The binder covers a compact surface near the amino terminus of its target, a methylated-DNA--protein-cysteine methyltransferase from the Parcubacteria group. Two helices and their adjoining loops make up this surface, which mixes small and aromatic side chains with charges of both signs. The binder is an antibody Fv, numbered sequentially along its heavy and light chains.

Target sequence: MSRRLQTPEHAFASAVTEVVRSLSRGETVSYAEVARRAGYSGAARAVGSLMRKNHDPSVPCHRVIRSDGRCGEYNGGGEQKKAERLEQEGIALGMRIVAGQKTWYIKQSIV

Starting design: VH: EVQLQQSGPVLVKPGASVKISCKASGYTFTTFPMHWVRQSNGKSLEWIGRIYPRSGRTSYKHNFKDKASLTVDKSSSTAYMELHSLTSEDSAVYYCARANYEYWGQGTTLTVSS VL: QAVVTQESALTTSPGETVTLTCRSSTGAVTESNYPNWVQEKPDHLFTGLIAGTSERVPGVPARFSGSLIGDKAALTITGAQTEDEAIYFCALQDFLTTVFGGGTKLTVL

Predicted complex (target, then binder):
Amino acid sequence: MSRRLQTPEHAFASAVTEVVRSLSRGETVSYAEVARRAGYSGAARAVGSLMRKNHDPSVPCHRVIRSDGRCGEYNGGGEQKKAERLEQEGIALGMRIVAGQKTWYIKQSIV
Amino acid sequence: EVQLQQSGPVLVKPGASVKISCKASGYTFTTFPMHWVRQSNGKSLEWIGRIYPRSGRTSYKHNFKDKASLTVDKSSSTAYMELHSLTSEDSAVYYCARANYEYWGQGTTLTVSS
Amino acid sequence: QAVVTQESALTTSPGETVTLTCRSSTGAVTESNYPNWVQEKPDHLFTGLIAGTSERVPGVPARFSGSLIGDKAALTITGAQTEDEAIYFCALQDFLTTVFGGGTKLTVL
Repeated sequence: MSRRLQTPEHAFASAVTEVVRSLSRGETVSYAEVARRAGYSGAARAVGSLMRKNHDPSVPCHRVIRSDGRCGEYNGGGEQKKAERLEQEGIALGMRIVAGQKTWYIKQSIV
Repeated sequence: EVQLQQSGPVLVKPGASVKISCKASGYTFTTFPMHWVRQSNGKSLEWIGRIYPRSGRTSYKHNFKDKASLTVDKSSSTAYMELHSLTSEDSAVYYCARANYEYWGQGTTLTVSS
Repeated sequence: QAVVTQESALTTSPGETVTLTCRSSTGAVTESNYPNWVQEKPDHLFTGLIAGTSERVPGVPARFSGSLIGDKAALTITGAQTEDEAIYFCALQDFLTTVFGGGTKLTVL
């Protein structure tokens, strides 16, 4: 039984997934804050990569956003779909046109 | 402000077990993992393990898997470490530390004396 | 398992810049080792300084900075002060565990 053979990537993914699963409806946090809560301060980019690969619907990766308030990329249908899911959860959002593209921002404090 | 308050010093005989507590305040206890670390001979730090309070999931350094047991009580925002089958080599100062080692308890001195 | 090596002691003077280093026996220290820096002052007073290579813990003076230099993690104190006399530990993550260095005693004279 090789259950004790784990890699740094597996430990990181497990920690991040546990943090993201703890986020409630109507809650958002930044990628950097997820990394900090997982015990991996400084790993915001790695959190983003992990969320982009997420196919588990029980992990609410749409609740993880950029530190500047922008919703950001979303594996489940892009930024617009991410914004729609957040609005359904009661998050107030604004929309801007930046370089001809619609972008969505939350109107509440980023954690 | 974040505070980690540990239980007081312990003097026990070889073969005993002891349970050290770490009460957290100033933040939401379940948001961050808690590490346990010991300092022997006043210098070296040795990581024992960590616990994620929301799930209770634990990880241990290999040589502590049978020595230490980590638990939490979410309702009291308290982490616990139980140390088993103590020997004089387990005499040390034991600390809890949050997530990224940014906040530490004051330490619990354990003396194992025959 | 990795051995994490730090200078055993360093001496500096008030106003000087001093850099402490943290090396791993298993290879170059990278951001994937999630380095942390911790200060120990007398009576077992531990406080975190730097989390995750370069992120300063809230409330830590700006003179403390973290980086990667070559194959090592580094803690730099720019304009050292007498109250910076302490023992400094680095911590690196290795698989599921944390490995601490032996600590550097910094003397400020």

The heavy chain meets target A15, E18 and S22 on one helix, R36 and R37 on the other, and the loop from G39 to S41. The light chain reaches target Q6, T7, P8, A11, Y40 and A43. Each candidate carries one substitution and is compared with the baseline, the best design so far. All structures and binding effects described here are computed, not measured.

## Heavy R54L

Heavy R54, in CDR-H2, rests against target S22. Replacing it with leucine is predicted to weaken binding greatly. The model cannot place this candidate with confidence, so its contacts are unknown, but a branched hydrocarbon may be a poor match for this polar stretch of helix.

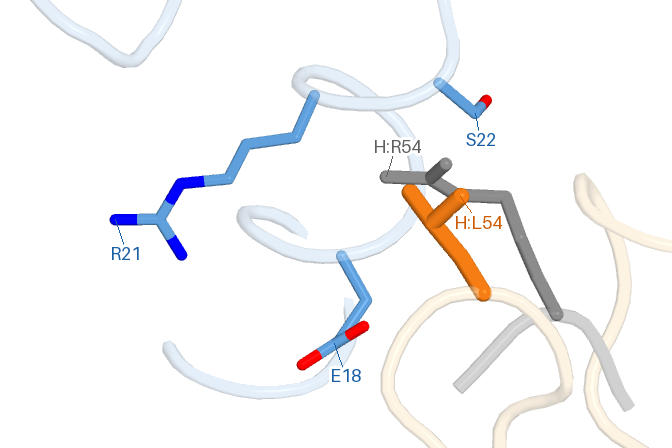
Heavy R54L near target E18, R21 and S22, with the old side chain in gray, the new one in orange and target residues in blue. These views use one predicted model apiece and draw its polar contacts as dashes; the discussion ignores those that don't recur across predictions.

## Heavy N100Y

Heavy N100, in CDR-H3, hydrogen-bonds to the backbone of target R36, Y40 and S41 and to the S41 side chain, while lying against G39. With tyrosine here, computed binding falls steeply. No reliable pose emerges, and a bulky ring probably cannot reproduce the bonds that a small amide makes so close to the target backbone.

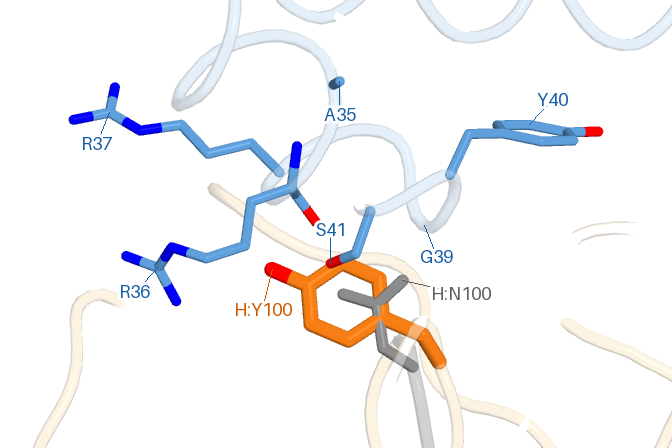
Heavy N100Y, laid onto the earlier design's pose, beside target R36, G39, Y40 and S41.

## Heavy E102Y

Heavy E102 only grazes target R36. Its substitution by tyrosine is predicted to be strongly deleterious, and the arrangement of the complex becomes uncertain. So faint a contact hardly explains the effect, although the negative charge may help to offset target R36 and nearby heavy R98.

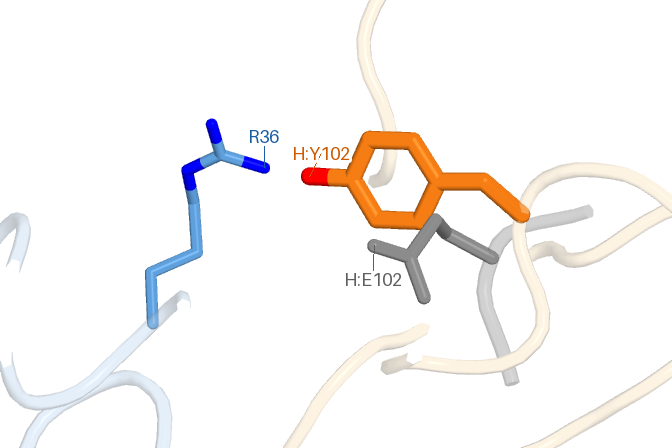
Heavy E102Y beside target R36.

## Heavy R57K

Heavy R57 forms a salt bridge with target E18, and lysine retains its positive charge. The substitution is predicted to be neutral, so the baseline keeps arginine. The lysine makes only marginal contact with E18, which suggests that the salt bridge contributes little.

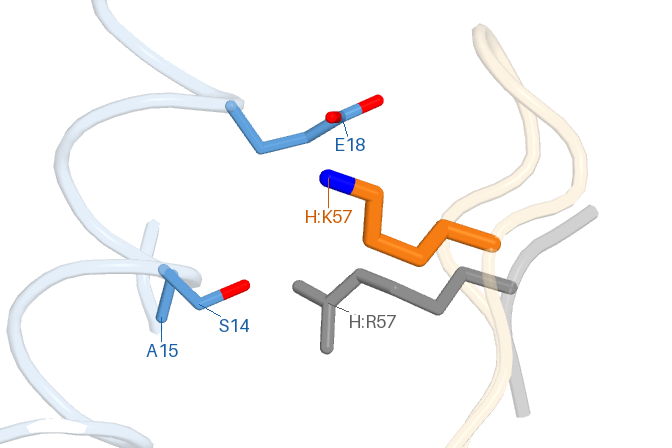
Heavy R57K near target S14, A15 and E18.

## Heavy Y52G

Heavy Y52 lies across target A15 and E18, and glycine removes its side chain altogether. By the model, this candidate is far less likely to bind. It has no dependable pose, plausibly because the substitution leaves a gap against the helix and makes CDR-H2 more flexible.

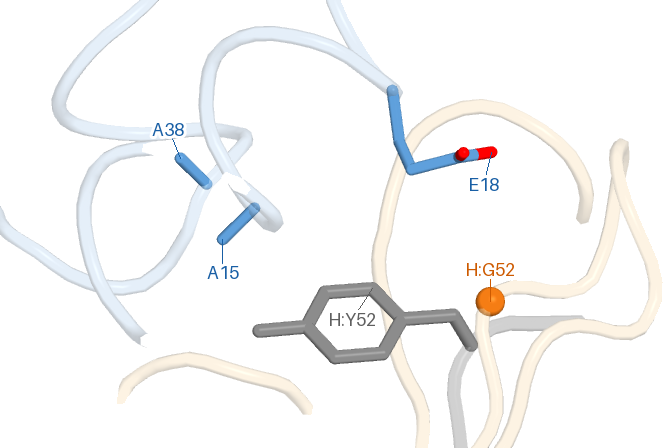
Heavy Y52G with target A15, E18 and A38.

## Heavy R54S

Serine offers a small, polar alternative to heavy R54, which touches target S22. Computed binding goes down, though less than with leucine. The serine loses S22 and merely brushes E18, while light Y34 gains a contact with target F12. Taken together, the two substitutions suggest that this position benefits from both the reach and the polarity of arginine.

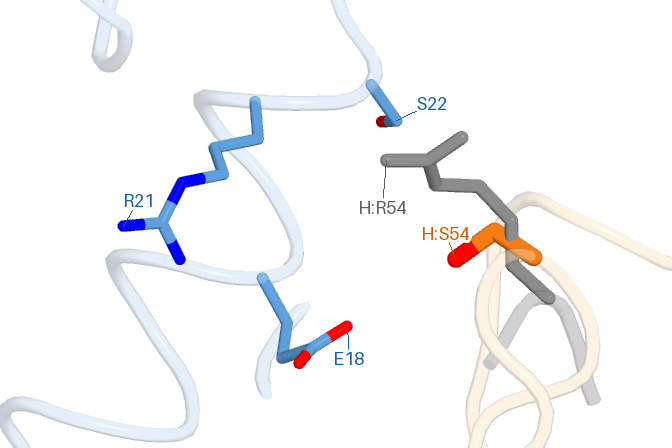
Heavy R54S near target E18, R21 and S22.

## Heavy N100Q

Glutamine preserves the amide through which heavy N100 bonds to target R36, Y40 and S41, but lengthens the side chain by one methylene. The predicted result is a severe weakening of binding, with no trustworthy placement of the binder. Since tyrosine fares similarly, the site appears to need an amide held at just the distance that asparagine provides.

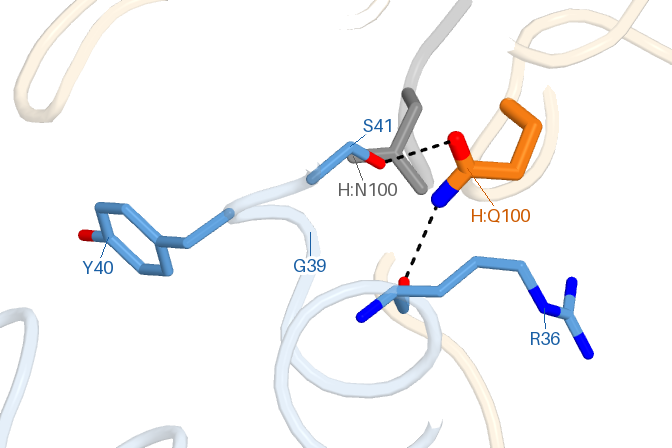
Heavy N100Q among target R36, G39, Y40 and S41.

## Heavy Y52R

Arginine replaces heavy Y52, whose ring contacts target A15 and E18. This substitution is predicted to strengthen binding, and the candidate becomes the baseline. R52 keeps the A15 contact, gives up the one with E18 and hydrogen-bonds to the backbone of target A38; heavy N100 also settles against target S41. The long side chain probably supplies the packing that glycine lacks while carrying a donor to a carbonyl at the end of the helix.

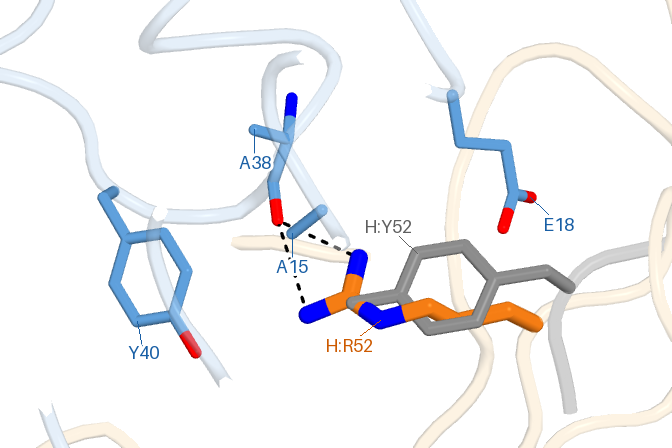
Heavy Y52R with target A15, E18, A38 and Y40.

## Heavy F32Y

Heavy F32, in CDR-H1, lies against target R36 and R37, and tyrosine adds a hydroxyl to its ring. Computed binding goes up, so Y32 joins R52 in the baseline. The ring retains both contacts and the hydroxyl bonds to target E33. In addition, light E55 forms a salt bridge with target R36, and heavy R98 no longer crowds that like charge. Both the new hydrogen bond and the improved charge pairing may contribute.

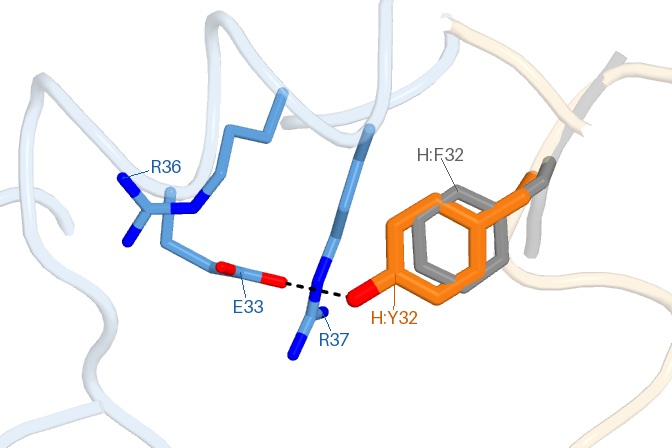
Heavy F32Y beside target E33, R36 and R37.

## Light G52E

Light G52, in CDR-L2, is in faint contact with target S41 and G42. Glutamate makes binding much less likely, by the model, and no well-defined complex results. There may be no room for a charged side chain so near the target loop, or the binder's own loop may depend on glycine.

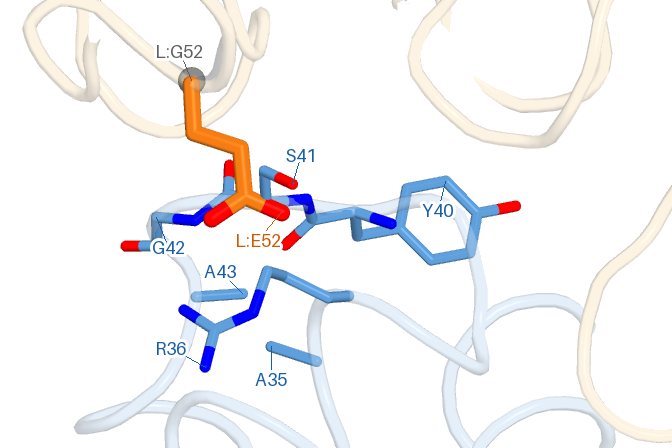
Light G52E, laid onto the earlier design's pose, near target R36, S41, G42 and A43.

## Heavy A99P

Heavy A99 skims target R36 and G39. Proline at this position is predicted to be highly deleterious and leaves the pose unresolved. Because proline restricts the backbone and lacks an amide hydrogen, it may distort CDR-H3 and displace the adjacent N100.

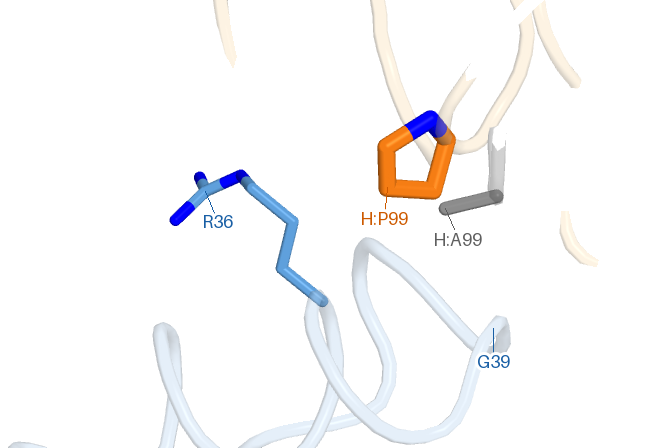
Heavy A99P near target R36 and G39.

## Light L96H

Light L96, in CDR-L3, touches target Q6 and A11. With histidine in its place, computed binding is essentially unchanged, and leucine stays in the baseline. The histidine keeps A11 but loses Q6, suggesting that this edge of the interface tolerates some change in shape and polarity.

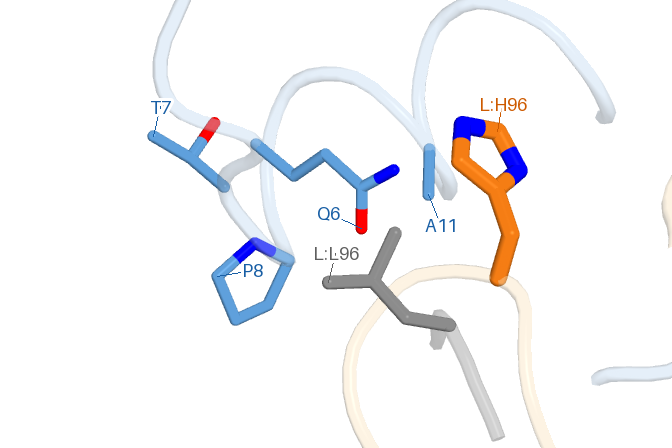
Light L96H near target Q6, T7, P8 and A11.

## Light Y34F

In the current baseline, light Y34 of CDR-L1 leans on target Y40. Removing its hydroxyl to give phenylalanine is predicted to be beneficial, and F34 is carried forward alongside heavy Y32 and R52. The ring now contacts both Y40 and A43, and heavy R52 gains a hydrogen bond to target Y40. The hydroxyl had no bonding partner on the target, so its removal may allow a closer fit against this largely nonpolar patch.

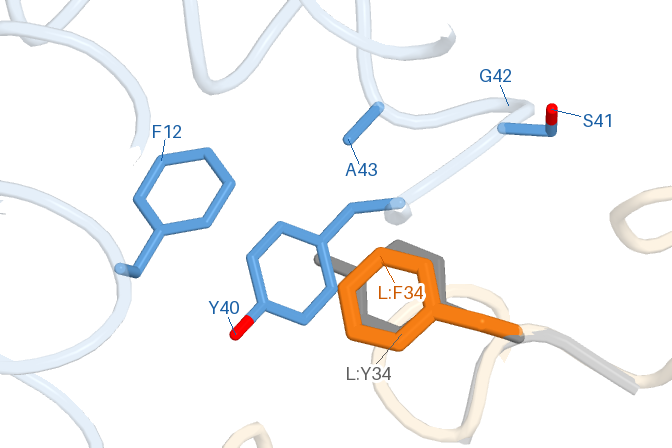
Light Y34F with target F12, Y40 and A43.

## Heavy R52H

Heavy R52 now touches target A15 and hydrogen-bonds to Y40 and the backbone of A38. Exchanging it for histidine sharply lowers computed binding. The histidine loses all three interactions and scarcely reaches E18, while light L96 loses target Q6. It is probably too short either to bond as arginine does or to cover the helix as tyrosine did.

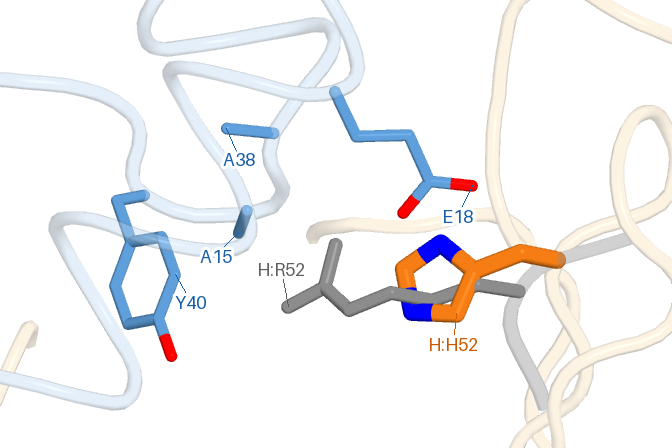
Heavy R52H with target A15, E18, A38 and Y40.

## Light F95I

Light F95 at this stage sits against target P8, F12 and Y40, and its backbone hydrogen-bonds to Y40. Isoleucine is predicted to leave binding about the same, and the baseline retains phenylalanine. I95 preserves all these interactions and adds target A11, while light Q93 gains contact with Y40. Hydrophobic bulk thus seems to matter more here than aromaticity, and additional contacts need not bring a predicted gain.

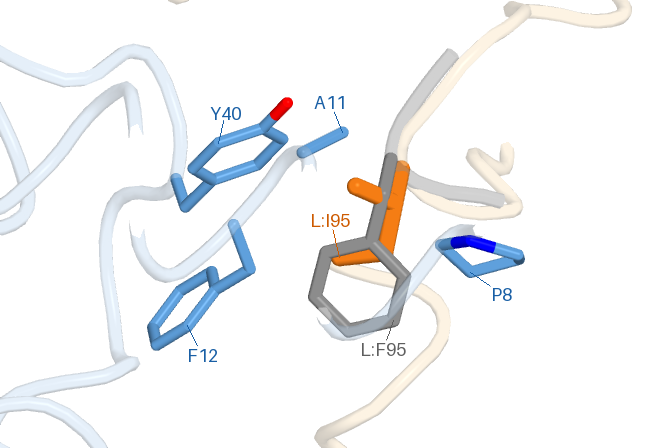
Light F95I among target P8, A11, F12 and Y40.

## The resulting design

The best design combines heavy F32Y/Y52R with light Y34F. Its interface is modelled with confidence, and it is predicted to bind far more strongly than the starting design.

Final design: VH: EVQLQQSGPVLVKPGASVKISCKASGYTFTTYPMHWVRQSNGKSLEWIGRIRPRSGRTSYKHNFKDKASLTVDKSSSTAYMELHSLTSEDSAVYYCARANYEYWGQGTTLTVSS VL: QAVVTQESALTTSPGETVTLTCRSSTGAVTESNFPNWVQEKPDHLFTGLIAGTSERVPGVPARFSGSLIGDKAALTITGAQTEDEAIYFCALQDFLTTVFGGGTKLTVL

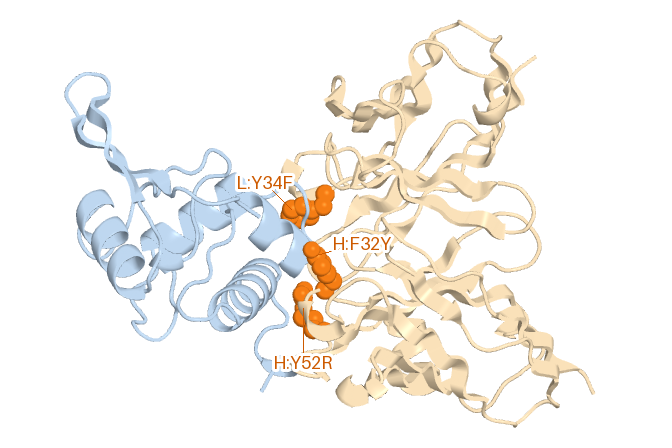
The whole final complex, with the target in pale blue, the binder in pale orange and the side chains that differ from the start as orange spheres.

The predictions favor a binder that precisely engages the target segment from R36 to S41. Asparagine at heavy 100 bonds to its backbone, and arginine at heavy 52 reaches A38 and Y40 while covering A15. Tyrosine at heavy 32 packs along target R36 and R37 and bonds to E33, with light E55 pairing with R36. On the other helix, the model prefers a long, polar arginine at heavy 54 against target S22, whereas heavy 57 accepts arginine or lysine.

For the light chain, the predictions favor nonpolar packing around target Y40: phenylalanine at position 34, which also covers A43, and phenylalanine or isoleucine at 95, which also covers P8 and F12. Position 96 accepts leucine or histidine.

The predictions argue against enlarging heavy N100, placing glycine or histidine at heavy 52, or exchanging heavy R54 for leucine or serine. They also favor retaining heavy A99, heavy E102 and light G52, which make little direct contact with the target yet tolerate the one substitution tried at each very poorly.